Antibody variants against a soluble lytic murein transglycosylase-like protein

A loop arginine, met by both antibody chains, marks this site on a soluble lytic murein transglycosylase-like protein from Nitrobacteraceae.

Target: MKRLISAVAIAAVMGTSLPAFGSDIRSIIDAAADAQGIPRALAHAVVKVESNYNCRLRGRAGERGIMQVKPATAREVGVTGNLFDCATGARAGMAYLRLAISRGGSGCAGVSLYQRGVYARPRCTAYGQKVMRAFAAMH

Starting Fv: VH: QVQLVQSGAEVKKPGASVKVSCKAFGYTFTDYLIHWVRQAPGQGLEWVGWILPEDGGTNYAQKFQGRVTMTRDTSISTAYMELSRLRSDDTAVYYCAREDYDDDNDAYFAYWGQGTMVTVSS VL: DIQMTQSPSSVSASVGDRVTIACRASQSISNHLNWYQQRPGKAPQLLIYAASSLQSGVPSRFSGSGSGTDFTLTINSLQPEDFATYYCQQSIGPRATFGGGTKLEIK

Computed backbone of the complex, before any changes:
């Protein structure tokens, strides 16, 4: 049984970086995820569920942009600027997602804190399940 | 019933400014982005920018940076677009449109104003 | 900004024909593509959103397909009222862009 097969699989992943999705949106999400140590596929799953990649999205409760961040949440994570800017919104949202994951882990319970608030008791909700299904579909 | 009603046609000389209004009916004005889109005679649709009436935040197309100003008056549910230093190629119909979303957060322009003709001629 | 290219720029067809209109984005926009109809002297009207979802009140002879960079609007049984110009529009990112339009002429 050879560990070289596992190394070859890793090299194959390196050879298929960034498909033809536009460099603006994918690169912005990937950069924000990398800056927070969040797996890119998980970051994309949250973005898909929150805004369907729409940087202009305004939520009913005042959530803004690609990761549906409220202005108060952006201030909490120290991000200033226009949350409808794709990069600013992604940076704020990934910082908050990092807090959620740090409190509840990278599974359903931790991801659910992104919607519920990072100070809530971690539990797996329908939101977290939706994100985890999207995450699974991106592997 | 959602409706957007725009101000009447304008005739301007080069170098002047124009301010077009868009009054909203039948919904909570502060909850939705208002976009401005123009169309020169015989030409296609050109996006100018948007305003969020809640806080007055804007985003403009690069072509219009420094010449366009979008404002609103929430007390009368009205958005405004002002274009300065007008040129003959600013002659167009100017539309306002509300950005709507579906349950999956897909965005589109379901409601449009009737358009305002702005003619710039020497 | 994402550029949208429509083809053809115009098409002439008869009542009852099937017509297709193409739209290409300069980069992937997933399914964030809308189609509008504009009759002469009127504001644009939404036909299709999210590449393939029919807006309420739009006749079922209209359909949309595609994902990524290549999209198609199809009219399956052309009617006299379908004389208009059709525009695609990307709805991703902070700024919108429209295709150049396709004028459909009914003889």
């Amino acid at each position: 049984m050879k560990r070289l097969i596992s190394a070859v699989a890793i090299a194959a992943v390196m050879g298929t970086s960034l498909p033809a999705f536009g460099s603006d949106i994918r690169s912005i999400i990937d950069a924000a995820a990398d800056a927070q140590g969040i797996p890119r596929a998980l970051a994309h799953a949250v973005v898909k569920v929150e805004s369907n990649y729409n940087c202009r999205l305004r939520g009913r409760a005042g959530e803004r942009g690609i990761m549906q961040v409220k202005p108060a949440t952006a201030r909490e994570v120290g991000v200033t600027g226009n949350l409808f800017d794709c990069a600013t919104g992604a940076r704020a949202g990934m910082a908050y997602l990092r807090l959620a994951i740090s409190r509840g882990g990278s599974g359903c319970a931790g991801v659910s804190l992104y919607q519920r608030g990072v100070y809530a008791r971690p539990r797996c909700t329908a939101y977290g399940q939706k994100v985890m299904r999207a995450f699974a579909a991106m592997h | 019933q959602v409706q957007l009603v725009q101000s009447g046609a304008e005739v301007k000389k080069p170098g002047a400014s124009v301010k077009v209004s868009c009054k909203a009916f039948g919904y909570t004005f502060t909850d939705y982005l208002i976009h401005w889109v123009r169309q020169a005679p015989g030409q296609g649709l050109e996006w100018v920018g948007w305003i969020l009436p809640e806080d007055g935040g804007t985003n403009y197309a690069q072509k219009f940076q420094g010449r366009v100003t979008m404002t609103r008056d929430t007390s009368i549910s009205t958005a405004y677009m002002e274009l300065s230093r007008l040129r003959s190629d600013d002659t167009a119909v100017y539309y306002c449109a509300r950005e709507d979303y579906d349950d999956d957060n897909d965005a589109y322009f379901a409601y449009w104003g009737q358009g305002t003709m702005v003619t710039v001629s020497s | 900004d994402i550029q949208m290219t429509q083809s053809p720029s115009s098409v002439s067809a008869s009542v009852g024909d099937r017509v297709t209109i193409a739209c290409r984005a300069s980069q992937s926009i997933s399914n964030h593509l809308n189609w509008y109809q504009q009759r002469p002297g009127k504001a644009p009207q939404l036909l299709i959103y999210a590449a393939s979802s029919l807006q309420s009140g739009v006749p079922s002879r209209f359909s949309g397909s595609g994902s990524g960079t290549d999209f198609t609007l199809t009219i399956n049984s052309l009617q006299p009222e379908d004389f208009a110009t059709y525009y695609c529009q990307q709805s991703i990112g902070p700024r919108a862009t429209f295709g150049g339009g396709t004028k459909l002429e009914i003889k």

That residue is Arg56, with Arg58, Arg64 and Phe84 nearby. Target residues have no prefix, while H: and L: mark the heavy and light chains, each numbered sequentially. Every structure and outcome here is a computed prediction, not a laboratory observation.

1. The first mutant has glycine in place of L:Ser28, which rests against Phe21 from CDR-L1. The modelled complex appears more stable than the starting one. Glycine makes no lasting target contact, so the contacts leave the gain unexplained. This becomes the template, the design that receives the next edits.

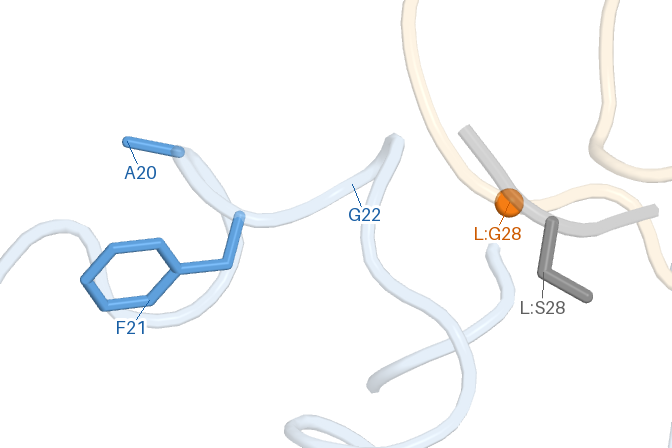
Glycine (orange) in place of L:Ser28 (gray), with target Ala20, Phe21 and Gly22 (blue). Dashes in these pictures mark polar contacts in a single prediction; the discussion ignores those that don't recur across predictions.

2. Tyrosine goes in place of H:Asp31, which pairs with Arg58 from CDR-H1, and histidine in place of L:Gln27, which hydrogen-bonds to the Asp24 backbone. This mutant is predicted to be a far weaker binder than the template. It has no reliable pose. Losing the salt bridge is a plausible cause, but the edits cannot be separated.

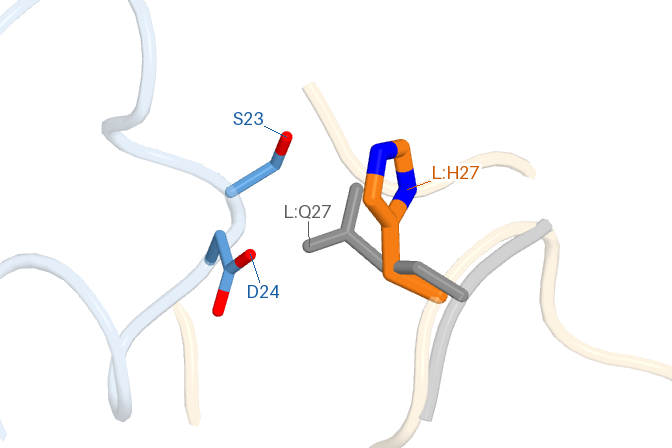
Histidine in place of L:Gln27, overlaid on the template's pose beside Ser23 and Asp24.

3. In CDR-H2, phenylalanine stands in place of H:Asp55, a salt-bridge partner of Arg64. A large loss in affinity is expected. The antibody cannot be placed with confidence, probably because a bulky, neutral ring cannot balance the arginine's charge.

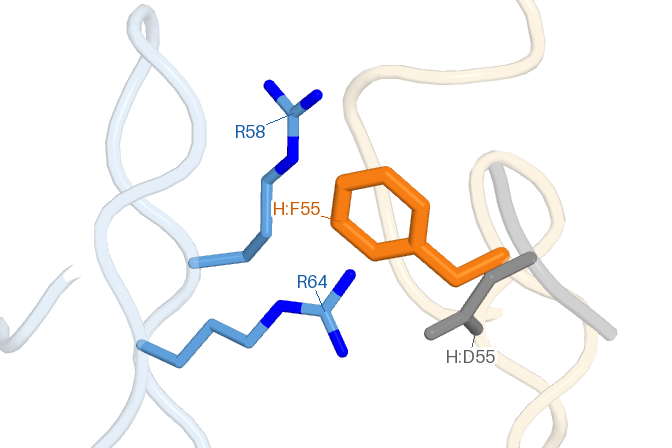
Phenylalanine in place of H:Asp55, overlaid on the template's pose beside Arg58 and Arg64.

4. Isoleucine goes in place of H:Leu52, which lies against Arg58 and Phe84. The mutant is modelled to bind far less tightly than the template. No dependable pose emerges. The two residues are isomers, so shape is the likely problem: branching at the beta carbon may fit poorly here.

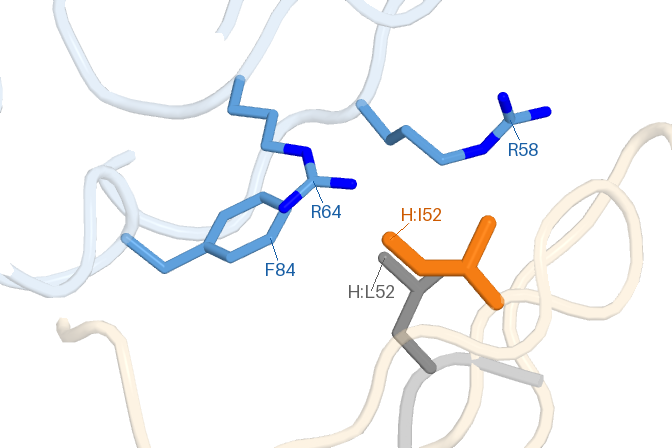
Isoleucine in place of H:Leu52, with Arg58, Arg64 and Phe84.

5. This mutant has phenylalanine in place of H:Glu54 and tyrosine in place of H:Asp55. Both acids pair with Arg64, and the glutamate also reaches Arg58. The computed complex appears far less stable than the template's. Its geometry is uncertain, but removing two negative charges beside these arginines is presumably costly.

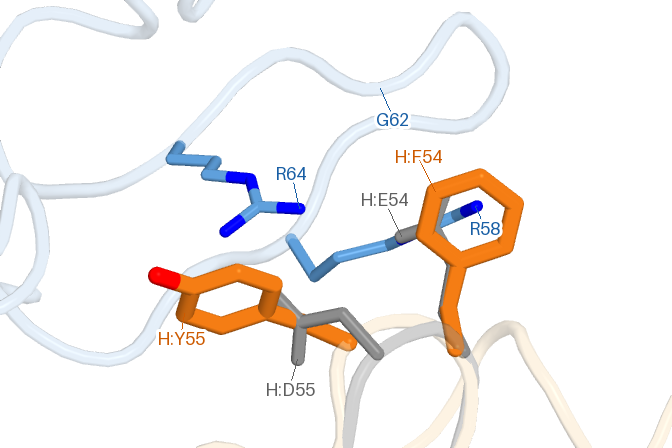
Phenylalanine and tyrosine in place of H:Glu54 and H:Asp55, overlaid on the template's pose near Arg58 and Arg64.

6. Threonine goes in place of H:Asp106, which hydrogen-bonds to Asn52 from CDR-H3, and serine in place of L:Pro94, which leans on Cys86 from CDR-L3. The mutant is predicted to be a stronger binder, and both edits enter the template. The new residues only graze the target. L:Gly93 gains a backbone hydrogen bond with Cys55, while H:Glu54 loses its bridge to Arg64. Removing proline may let the loop settle, though either edit could be responsible.

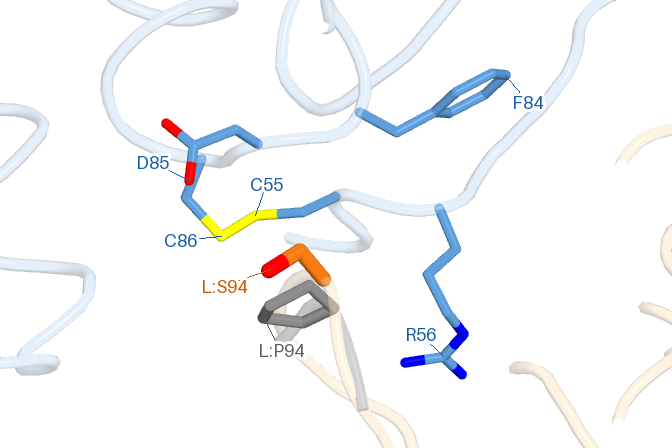
Serine in place of L:Pro94, with Cys55, Arg56, Phe84 and Cys86.

7. Tyrosine stands in place of H:His35, which just brushes Arg56. A loss in affinity relative to the template is expected. The tyrosine presses against Arg56 and hydrogen-bonds to it, but the bond between L:Gly93 and Cys55 disappears. The larger ring may disturb the fit nearby.

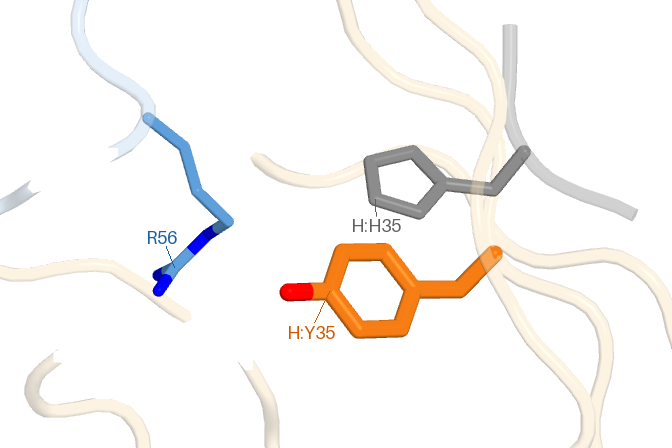
Tyrosine in place of H:His35, with Arg56.

8. Proline goes in place of H:Asn105, and arginine in place of L:Ser91. The asparagine contacts Ser51 and Leu57 and bonds through its backbone to Asn54; the serine's backbone bonds to Arg56. Predicted binding is far weaker, and no trustworthy pose results. Proline could distort CDR-H3, or the added positive charge could repel Arg56.

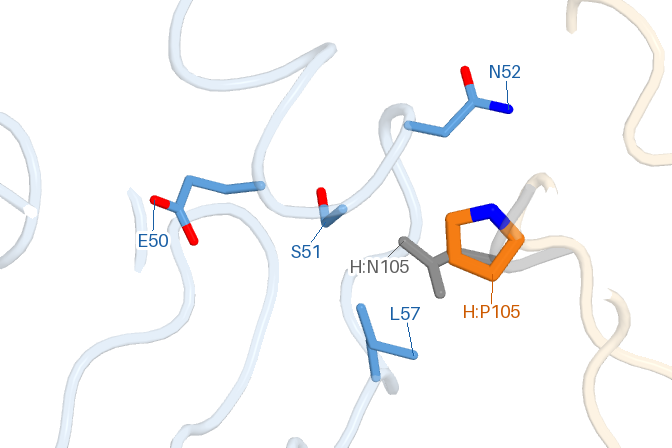
Proline in place of H:Asn105, overlaid on the template's pose near Ser51, Asn52 and Leu57.

9. CDR-H1 takes glutamate in place of H:Thr30 and phenylalanine in place of H:Leu33, residues that skim Arg58 and Arg56 respectively. The modelled complex appears more stable, and both edits are kept. H:Phe33 lies against Arg56 and Phe84, whereas H:Glu30 finds no steady partner. H:His35 closes on Arg56, H:Glu54 regains Arg64, and H:Tyr101 bonds to the Arg58 backbone. In exchange, Arg56 loses its packing with H:Glu99 and its bond to L:Ser91, and Cys55 its bond to L:Gly93. Fuller packing and extra negative charge may each help.

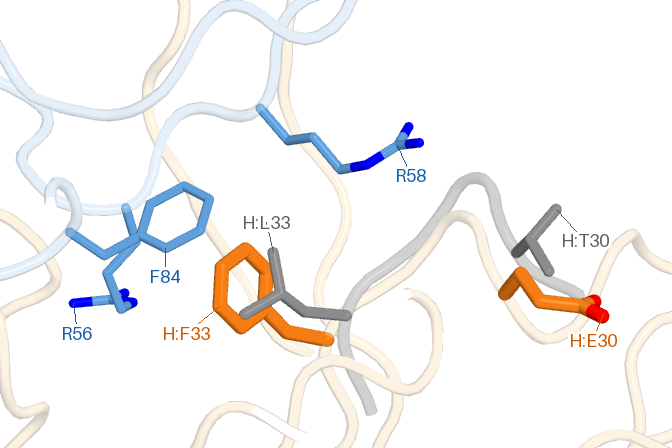
Glutamate and phenylalanine in place of H:Thr30 and H:Leu33, with Arg56, Arg58 and Phe84.

10. Tyrosine goes in place of L:Gly93, whose backbone hydrogen-bonds to Arg56. This is predicted to be a weaker binder than the template. The bond survives, and the tyrosine adds contacts with Asp24, Ile25 and Cys86, including a hydrogen bond to the Ile25 backbone. These do not explain the loss; perhaps the loop needs glycine's flexibility.

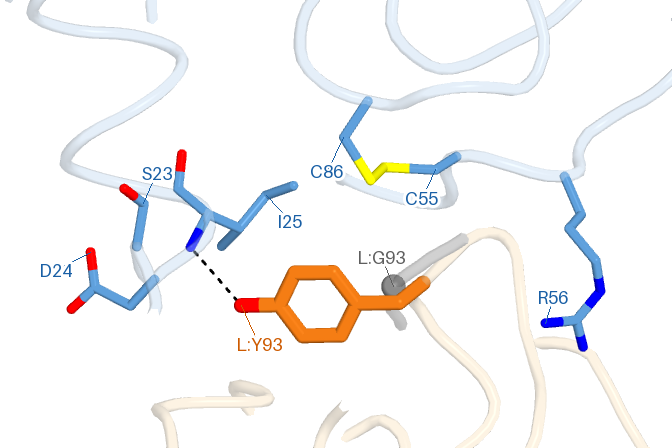
Tyrosine in place of L:Gly93, with Asp24, Ile25, Arg56 and Cys86.

11. Alanine stands in place of L:Ser94, which now hydrogen-bonds to the backbones of Phe84 and Cys86. Expected affinity is about the same, and the template keeps serine. Alanine makes only glancing contacts, and H:Phe33 eases off Arg56. The hydroxyl's bonds may do little more than repay the cost of shedding water.

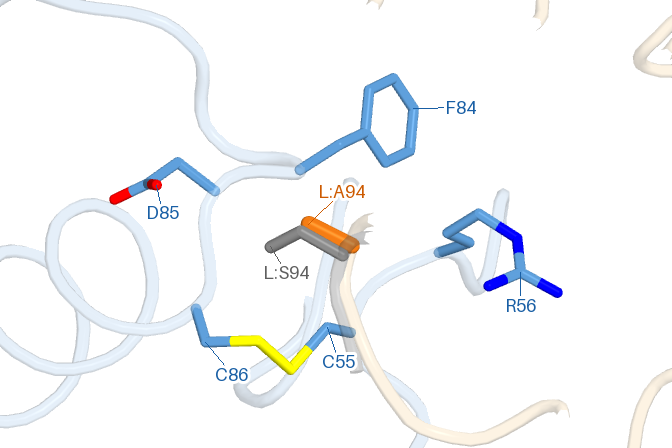
Alanine in place of L:Ser94, with Phe84, Asp85 and Cys86.

12. Isoleucine goes in place of H:Gly57, a CDR-H2 residue with no regular target contact. The mutant is modelled to bind more tightly and becomes the template. The new side chain reaches Asn82 and Phe84, probably extending the nonpolar cover around the target's ring.

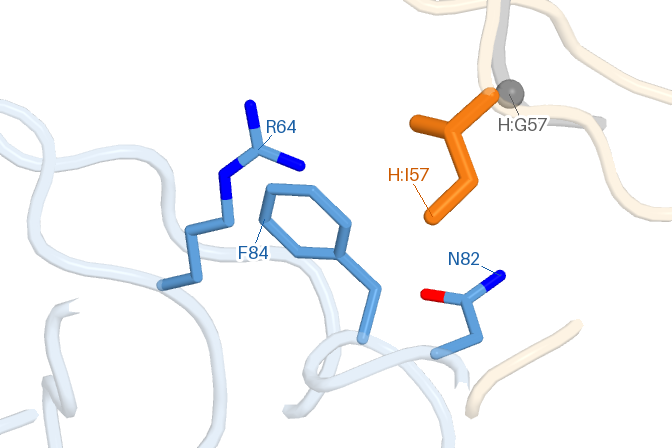
Isoleucine in place of H:Gly57, with Arg64, Asn82 and Phe84.

13. Phenylalanine stands in place of H:Tyr101, which lies on Arg56 and Leu57 and hydrogen-bonds to the backbones of Arg56 and Arg58. The computed complex appears less stable than the template's. The ring's packing remains and L:Ser91 regains its bond to Arg56, but both of the tyrosine's bonds vanish, suggesting that this hydroxyl matters.

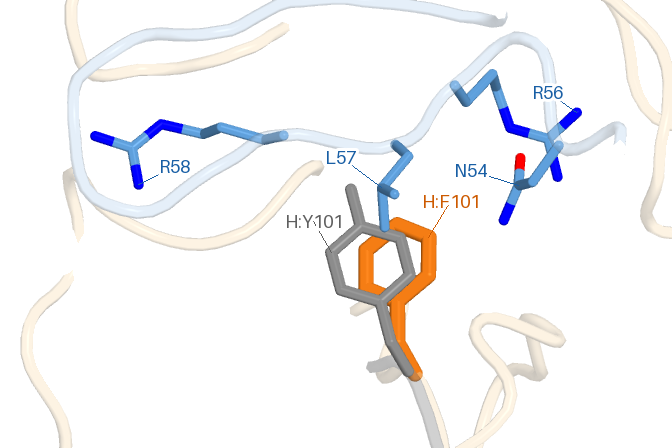
Phenylalanine in place of H:Tyr101, with Arg56, Leu57 and Arg58.

14. Glutamine goes in place of H:Asp55 and aspartate in place of H:Glu99, which form salt bridges with Arg64 and Arg56 respectively. The mutant is predicted to be a far weaker binder. H:Asp99 keeps its bridge, but H:Gln55 offers Arg64 only a hydrogen bond. H:Glu54 also loses Arg64, H:Tyr101 its bond to Arg58, and L:His32 its packing against Asn54. The missing charge would fit the other H:Asp55 mutants, although the shorter acid may share the blame.

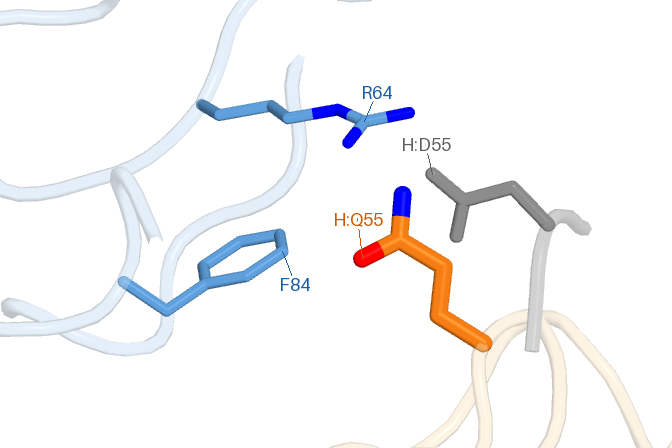
Glutamine in place of H:Asp55, with Arg64 and Phe84.

The best design is mutant 12, predicted to bind far better than the start. It carries H:Glu30, H:Phe33, H:Ile57, H:Thr106, L:Gly28 and L:Ser94.

Final Fv: VH: QVQLVQSGAEVKKPGASVKVSCKAFGYTFEDYFIHWVRQAPGQGLEWVGWILPEDGITNYAQKFQGRVTMTRDTSISTAYMELSRLRSDDTAVYYCAREDYDDDNTAYFAYWGQGTMVTVSS VL: DIQMTQSPSSVSASVGDRVTIACRASQGISNHLNWYQQRPGKAPQLLIYAASSLQSGVPSRFSGSGSGTDFTLTINSLQPEDFATYYCQQSIGSRATFGGGTKLEIK

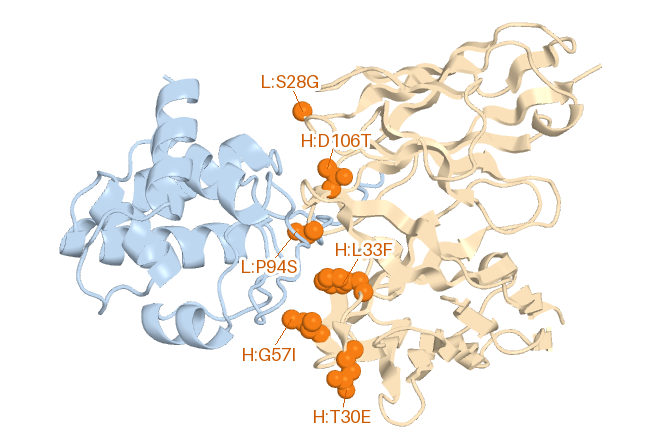
The final complex, with the target pale blue, the binder pale orange and the changed side chains as orange spheres.

The predictions favor acids facing the target's arginines: H:Glu99 at Arg56, H:Asp31 and H:Glu54 at Arg58, and especially H:Asp55 at Arg64. Around Phe84 they favor a fitted nonpolar surface of H:Phe33, H:Trp50, H:Leu52 and H:Ile57, while H:Tyr101 supplies a hydroxyl to the target's backbone. Alanine serves about as well as L:Ser94. They argue against neutralizing H:Asp55, beta-branching at H:Leu52, and placing tyrosine at H:His35 or L:Gly93, where added contacts come with weaker predicted binding.